# Side-chain swaps in a helical minibinder against FliJ

The binder covered a long strip of the bacterial flagellar protein FliJ, formed by two helices and the loop joining them. Aliphatic and aromatic side chains ran along this surface, interspersed with charged and polar ones.

Target sequence: MKPFRFPLQQVLEVRENIENQRQGEFVVAGQSVNEAEQVFEEMLRLQKNSIVSYREQQILNISPVESSQYFDYFCNLELQMIRQLQTITELKQEEELKREKLLEASQDKLVIEELEKKEKEQYRRLFQKREQINIDDISTITYNYRRKRQR

Starting binder, 66 residues: DAEEEIEEAMEELDDALEEFDDVLDDADKSGHSSNIYKIFKASSKLTTVALRLLKLFQEFQRSRRR

A model of the two together, with the target as the first chain:
Amino acid sequence: MKPFRFPLQQVLEVRENIENQRQGEFVVAGQSVNEAEQVFEEMLRLQKNSIVSYREQQILNISPVESSQYFDYFCNLELQMIRQLQTITELKQEEELKREKLLEASQDKLVIEELEKKEKEQYRRLFQKREQINIDDISTITYNYRRKRQR
Amino acid sequence: DAEEEIEEAMEELDDALEEFDDVLDDADKSGHSSNIYKIFKASSKLTTVALRLLKLFQEFQRSRRR
Repeated sequence: MKPFRFPLQQVLEVRENIENQRQGEFVVAGQSVNEAEQVFEEMLRLQKNSIVSYREQQILNISPVESSQYFDYFCNLELQMIRQLQTITELKQEEELKREKLLEASQDKLVIEELEKKEKEQYRRLFQKREQINIDDISTITYNYRRKRQR
Repeated sequence: DAEEEIEEAMEELDDALEEFDDVLDDADKSGHSSNIYKIFKASSKLTTVALRLLKLFQEFQRSRRR
């Protein structure tokens, strides 16, 4: 009996490759989100530290020049944080798109995998049926051989 | 009285810093990514209070010339 051969094996391999590509794209998109969030967390740390420094210097009476420098810094950092939030929102939307494409590729592969499973089961049933026929034939040959010798 | 307003603004800044720390602590438990806008809102409040304090201090410095 011929060994099992799945007629859509090349299709399965193509879909596996597409799924792997989509998984890589999703991982990269997630890394971009994480990196952008780390930048935002650094901005938060800089903001807190600068406000604490300003609060401490009020006890020491800061100059008009220093006061203007703090004002510009707080305003500029606020604008940078707003822009960074917009960037994070855009990157999260891109990550979601990559996740959806990965799910689609996985579903496409699953369809072919289910067909392979059904084909393997059908092959297994045929193999078992042929083994039973072979066992029956051997028994018939052995029985006939014994009868000839008794004769 | 400018000095009293400055002292009140400093207390408001201290309260805002404490509130910001509380928001960050809550985000550590539930994830910074899902709380990022809440964190920014607390951060923006800090900036607002700090800018108010800067303005009051500049006005105090001007009034000392009179």

All structures were computed, and effects on binding were judged from the predicted interface, with no laboratory measurement. Each variant was built on and compared with the working design, the best one up to that point. All swaps were in the binder.

## S to A at position 43

S43, on the binder's second helix, hydrogen-bonded to target Q47 through both backbone and side chain. The alanine variant outperformed the starting binder in silico and became the working design. The backbone bond survived, and binder T47 gained a hydrogen bond to target E78. The hydroxyl appeared dispensable, and alanine's preference for helices may have steadied this segment.

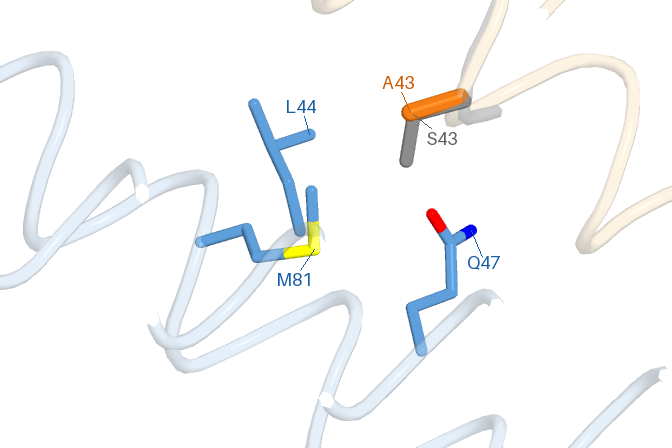
S to A at position 43, with the old side chain in gray, the new one in orange, and target L44, Q47 and M81 in blue. In every panel, a dashed line is a polar contact in that particular model; a bond that most other predictions lack is treated as absent in the text.

## Q to W at position 61

Near the end of the second helix, binder Q61 hydrogen-bonded to the backbone of target loop residue I62. Tryptophan was expected to hurt greatly and was dropped. It rested against target P64 without that bond, while binder F40 lost contact with target E78. Bulk was apparently a poor substitute for a polar link to the loop.

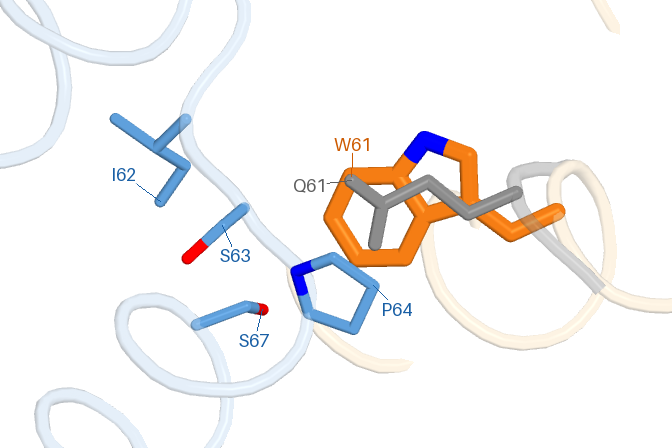
Q to W at position 61, beside target I62, S63, P64 and S67.

## R to Y at position 62

Binder R62 had no stable partner on the target. Tyrosine made little difference in silico and was not kept. It found no partner either, which probably explained the result, although binder M10 lost contact with target R55.

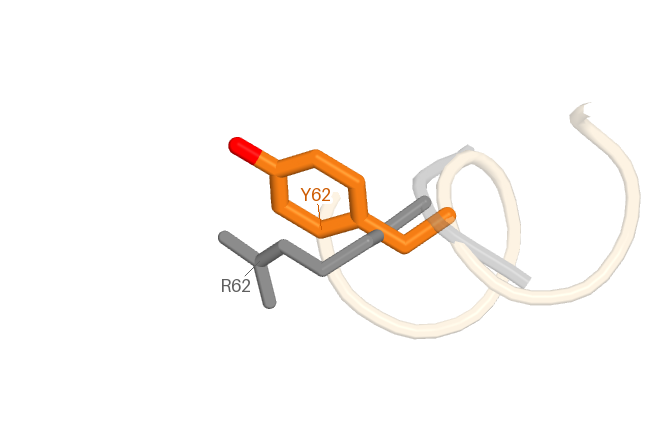
R to Y at position 62, with no target residue near enough to draw.

## L to S at position 13

L13, on the binder's first helix, lay against target I51 and R55. The serine variant underperformed severely in silico and was discarded. It could not be placed reliably on the target; a small polar side chain plausibly removed needed hydrophobic support.

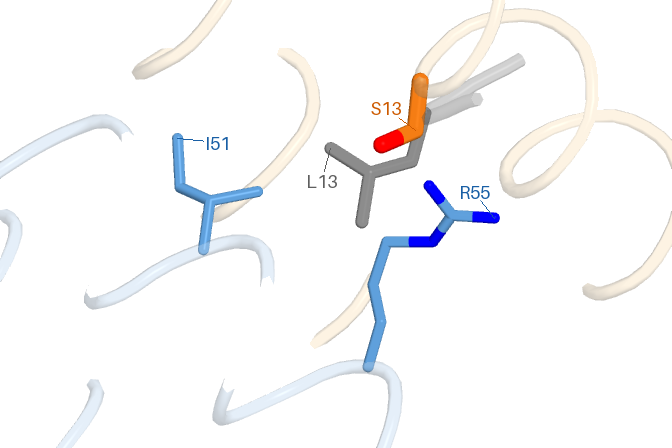
L to S at position 13, with target I51 and R55.

## L to V at position 46 and Q to W at position 61

In the second helix, binder L46 touched target Q47, while Q61 bonded to the backbone of target I62. Together the swaps were expected to hurt badly, and the pair was rejected. No dependable binding arrangement emerged. Tryptophan's earlier result made it the likelier cause, but valine was not tested alone.

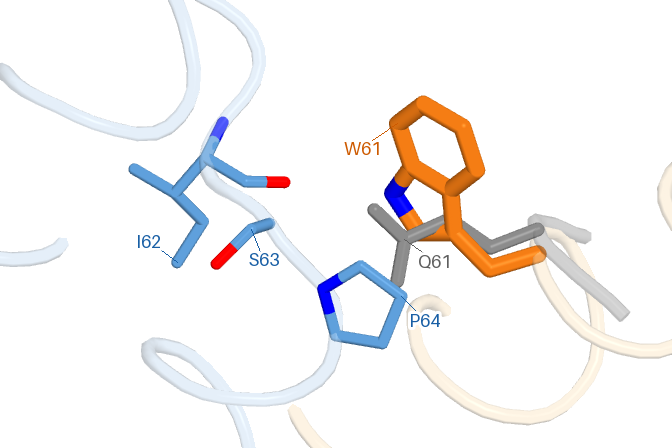
Q to W at position 61, near target I62, S63 and P64.

## L to V at position 46 and A to I at position 50

Binder L46 met target Q47, and A50, one turn along, met target I51 and F74. This variant outperformed the working design in silico, and both swaps were carried forward. V46 only grazed target Q47 and I51, whereas I50 retained alanine's partners and added target Y54. On the first helix, binder L17 shifted from target V52 to I51, and binder M10 and L13 lost contact with target R55 and I51, respectively. Redistributing bulk may have improved the hydrophobic fit, though neither swap could be credited separately.

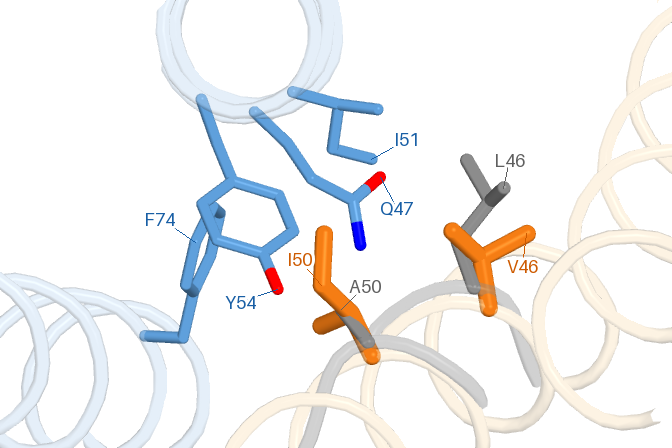
L to V at position 46 and A to I at position 50, among target Q47, I51, Y54 and F74.

## L to Y at position 53

Binder L53, in the second helix, leaned on target Y54. Tyrosine underperformed in silico, so leucine stayed. The ring kept that contact and added both packing and a hydrogen bond with target Q58, but binder I50 lost target I51. The new bond may not have repaid the disturbed packing nearby.

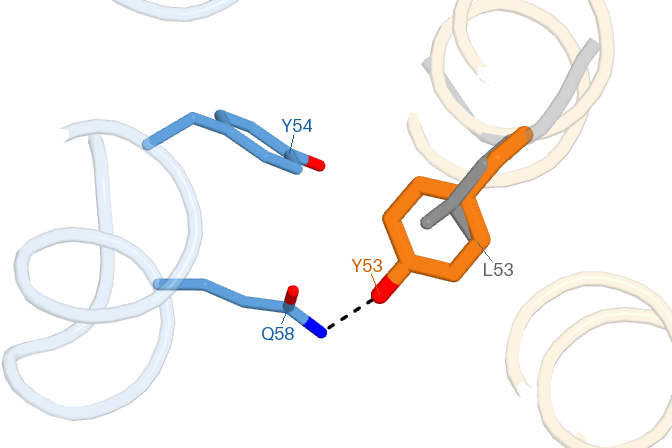
L to Y at position 53, beside target Y54 and Q58.

## L to F at position 53 and F to G at position 57

Binder L53 and F57, a turn apart, contacted target Y54 and Q58, respectively. The double swap was expected to hurt substantially and was set aside. F53 reached target Y54 and I59, while G57 made no lasting contact. Glycine may have loosened the helix, or the larger ring at 53 may have fitted poorly.

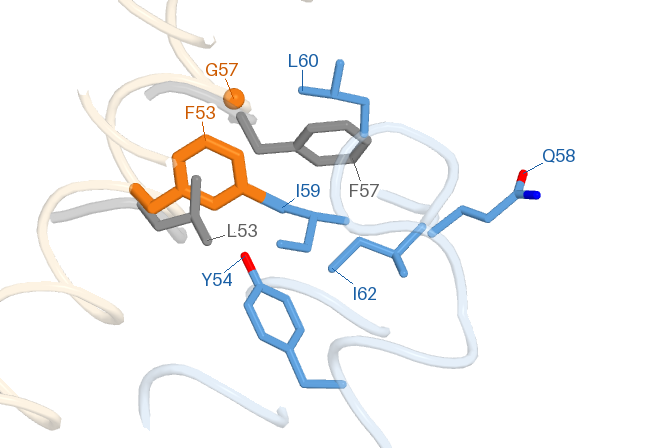
L to F at position 53 and F to G at position 57, with target Y54, Q58, I59, L60 and I62.

## L to I at position 54

Binder L54, in the second helix, sat among target Y54, S67, Y70, F71 and F74. Isoleucine was expected to help and entered the working design. It gave up target S67 but kept the aromatic partners. Binder V46 and Q58 gained packing against target Q47 and S67, respectively, and binder Q61 added a hydrogen bond to target N61. Branching nearer the backbone perhaps seated the helix better against the aromatic cluster.

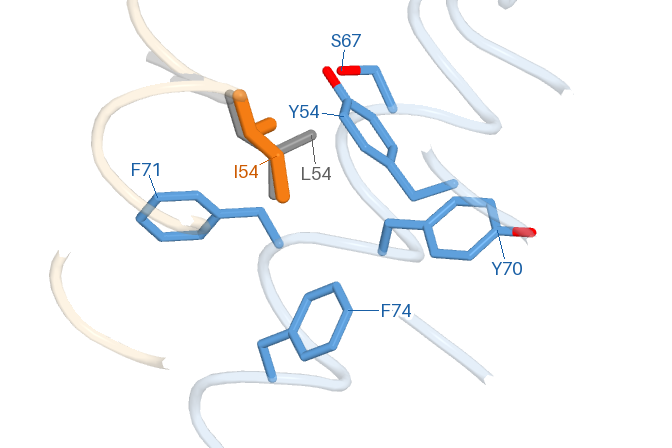
L to I at position 54, amid target Y54, S67, Y70, F71 and F74.

## D to V at position 21

From the first helix, binder D21 formed a salt bridge with target K48. Valine underperformed by a wide margin in silico and was not adopted. It scarcely reached the lysine, and binder S33 lost hydrogen bonds to target E37 and K92. The charge pair may have helped position this end of the binder.

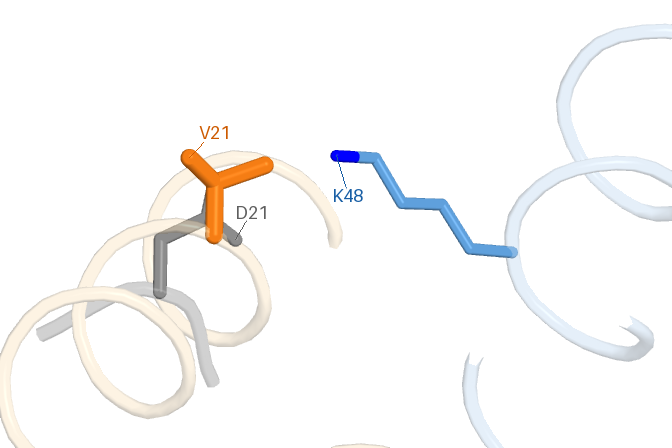
D to V at position 21, opposite target K48.

## F to D at position 57

Binder F57 rested on target Q58 and I62. The aspartate variant performed about as well in silico, leaving the working design unchanged. D57 hydrogen-bonded to target Y54 and Q58 and still packed against the latter. Binder Q58 lost its packing with target S67, and binder Q61 its bond to target N61. New polar contacts possibly offset these losses and the missing ring.

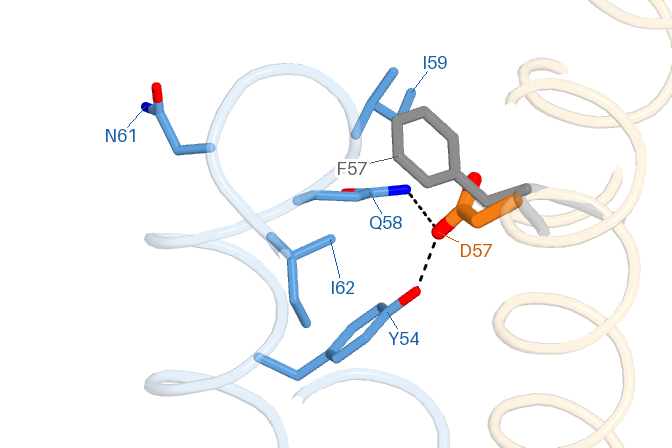
F to D at position 57, with target Y54, Q58, I59, N61 and I62.

## V to A at position 49 and Q to I at position 58

In the second helix, binder V49 lacked a consistent target contact, while binder Q58 touched and hydrogen-bonded to target S67. The pair was expected neither to help nor to hurt, and was not retained. A49 remained unengaged, and I58 touched target S67 without the bond. Binder I54 gained target S67, binder Q61 exchanged its bond to target N61 for contact with P64, and binder K55 lost target F71. These changes seemed to cancel.

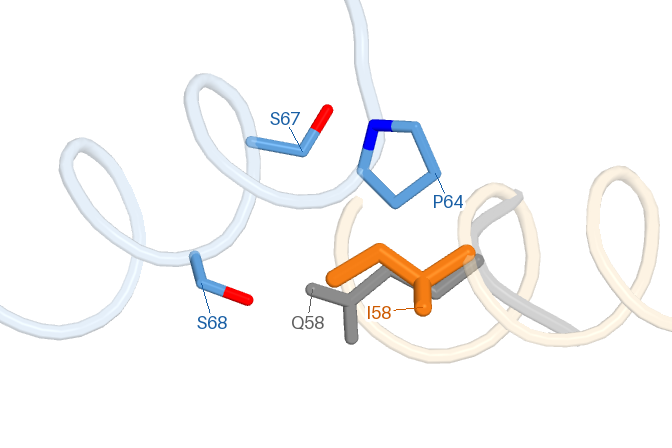
Q to I at position 58, near target P64, S67 and S68.

## D to L at position 14 and Y to R at position 37

Binder D14, on the first helix, made a salt bridge with target R55; binder Y37, on the second, touched target L85 and hydrogen-bonded to T89. In silico, this variant underperformed heavily, and neither swap was kept. The binder docked differently, with L14 against target I51, Y54, R55 and F74, and R37 lacking a stable partner. Losing either anchor, or adding a competing hydrophobic patch, could have caused the shift.

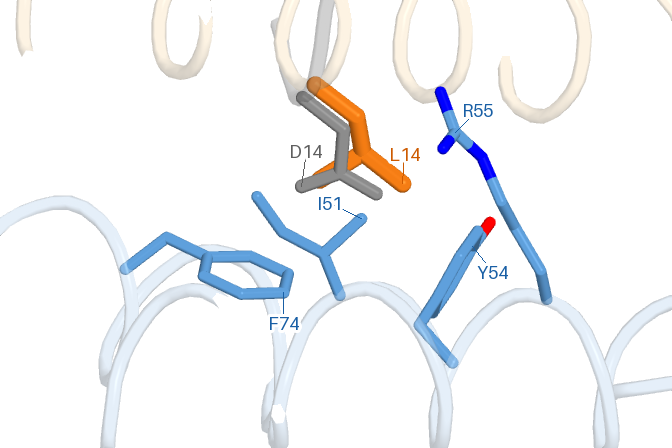
D to L at position 14, with the old binder overlaid on the new pose beside target I51, Y54, R55 and F74.

## R to Y at position 62, with V46, I50 and I54 present

Binder R62 still had no persistent target contact. Tyrosine was expected to have little effect, and arginine remained. The ring also stayed unengaged, suggesting that this position contributed little to the interface.

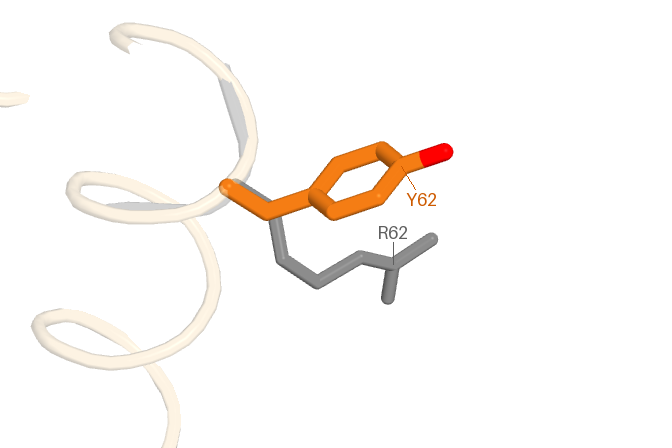
R to Y at position 62, with no target residue within drawing range.

## Q to I at position 58

Binder Q58, which touched and bonded to target S67, was now swapped alone. The variant roughly matched the working design in silico and did not replace it. I58 met target S67 and S68. Binder I54, K55 and Q61 changed partners as in the earlier I58 variant, and binder L53 lost target Y54. Nonpolar packing could apparently stand in for this hydrogen bond.

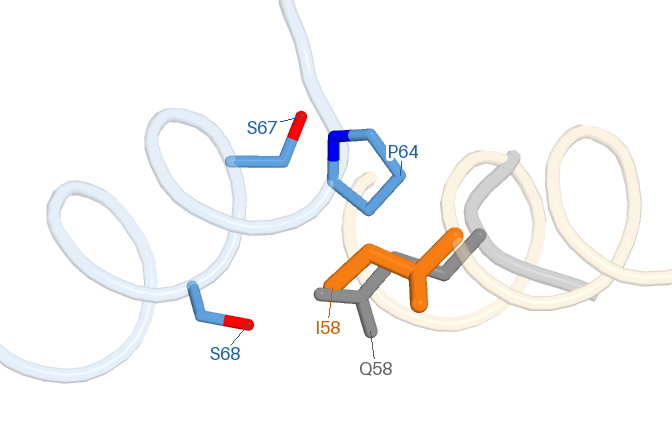
Q to I at position 58, alongside target P64, S67 and S68.

## D to F at position 14

Binder D14 paired with the positive charge of target R55. Phenylalanine was expected to hurt severely and was rejected. The predicted complex was too uncertain to interpret, but a bulky neutral ring could not have formed the salt bridge, a likely reason for the decline.

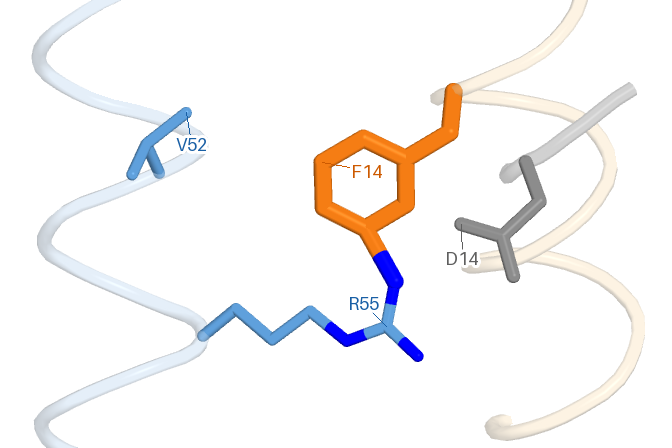
D to F at position 14, beside target V52 and R55.

## D to S at position 14 and T to S at position 47

Binder D14 bridged to target R55, while binder T47, in the second helix, hydrogen-bonded to target Q47 and E78 and packed against E78. The variant greatly underperformed in silico and went no further. Its placement on the target was unresolved. Loss of the negative charge was common to every variant at position 14, although removing threonine's methyl group may also have mattered.

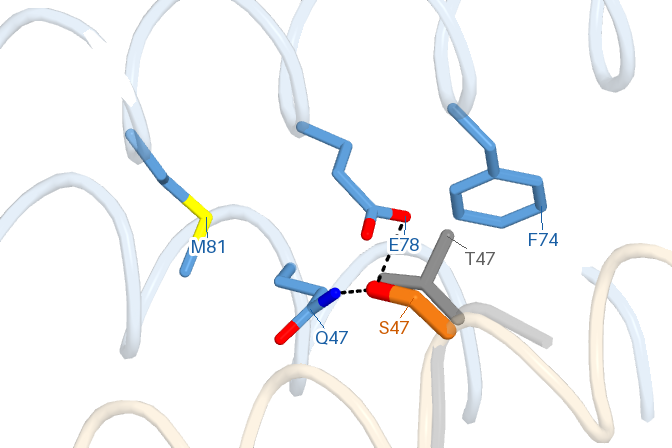
T to S at position 47, with target Q47, F74, E78 and M81.

## Q to I at position 58 and R to Y at position 62

Binder Q58 engaged target S67, whereas binder R62 had no regular partner. The combination came out about level in silico and was not carried forward. I58 touched target S67 and S68, and Y62 now reached target P64. Binder I54, K55 and Q61 shifted contacts as in the other I58 variants. Extra packing at this edge seemed to offer no net gain.

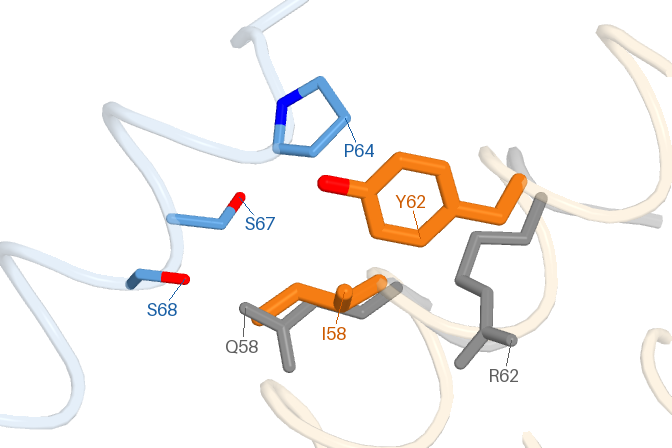
Q to I at position 58 and R to Y at position 62, near target P64, S67 and S68.

## The final design

The best design combined S to A at position 43, L to V at position 46, A to I at position 50 and L to I at position 54. It far outperformed the starting binder in silico, and its interface was predicted with confidence.

Final sequence: DAEEEIEEAMEELDDALEEFDDVLDDADKSGHSSNIYKIFKAASKVTTVILRLIKLFQEFQRSRRR

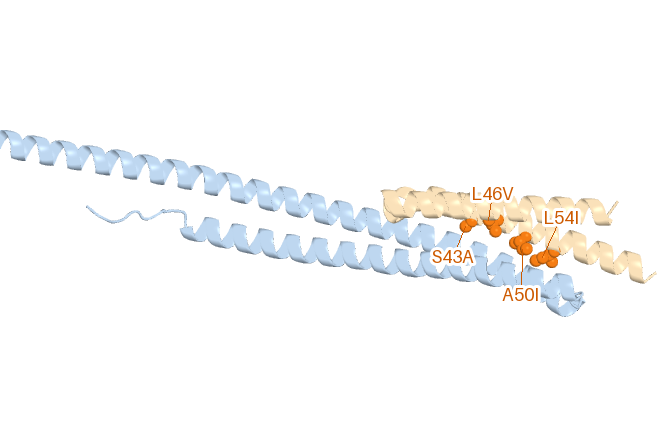
The whole final complex, with the target in pale blue, the binder in pale orange and the changed side chains as orange spheres.

## What the predictions favored against FliJ

The predictions favored branched aliphatic side chains at the center: binder I50 against target I51, Y54 and F74, introduced together with the smaller V46, and binder I54 against target Y54, Y70, F71 and F74. Alanine suited binder position 43. Binder I36, F40 and L51 extended the hydrophobic face but were never varied.

Around this core, the favored designs kept acidic binder residues at 14 and 21, facing target R55 and K48, along with leucine at 13 and a glutamine at 61 that bonded to the target loop. Binder positions 49, 57, 58 and 62 tolerated some swaps without benefit. The predictions argued against neutralizing either salt bridge, placing serine at 13, or putting large aromatics at 53 or 61, and, less certainly, against glycine at 57.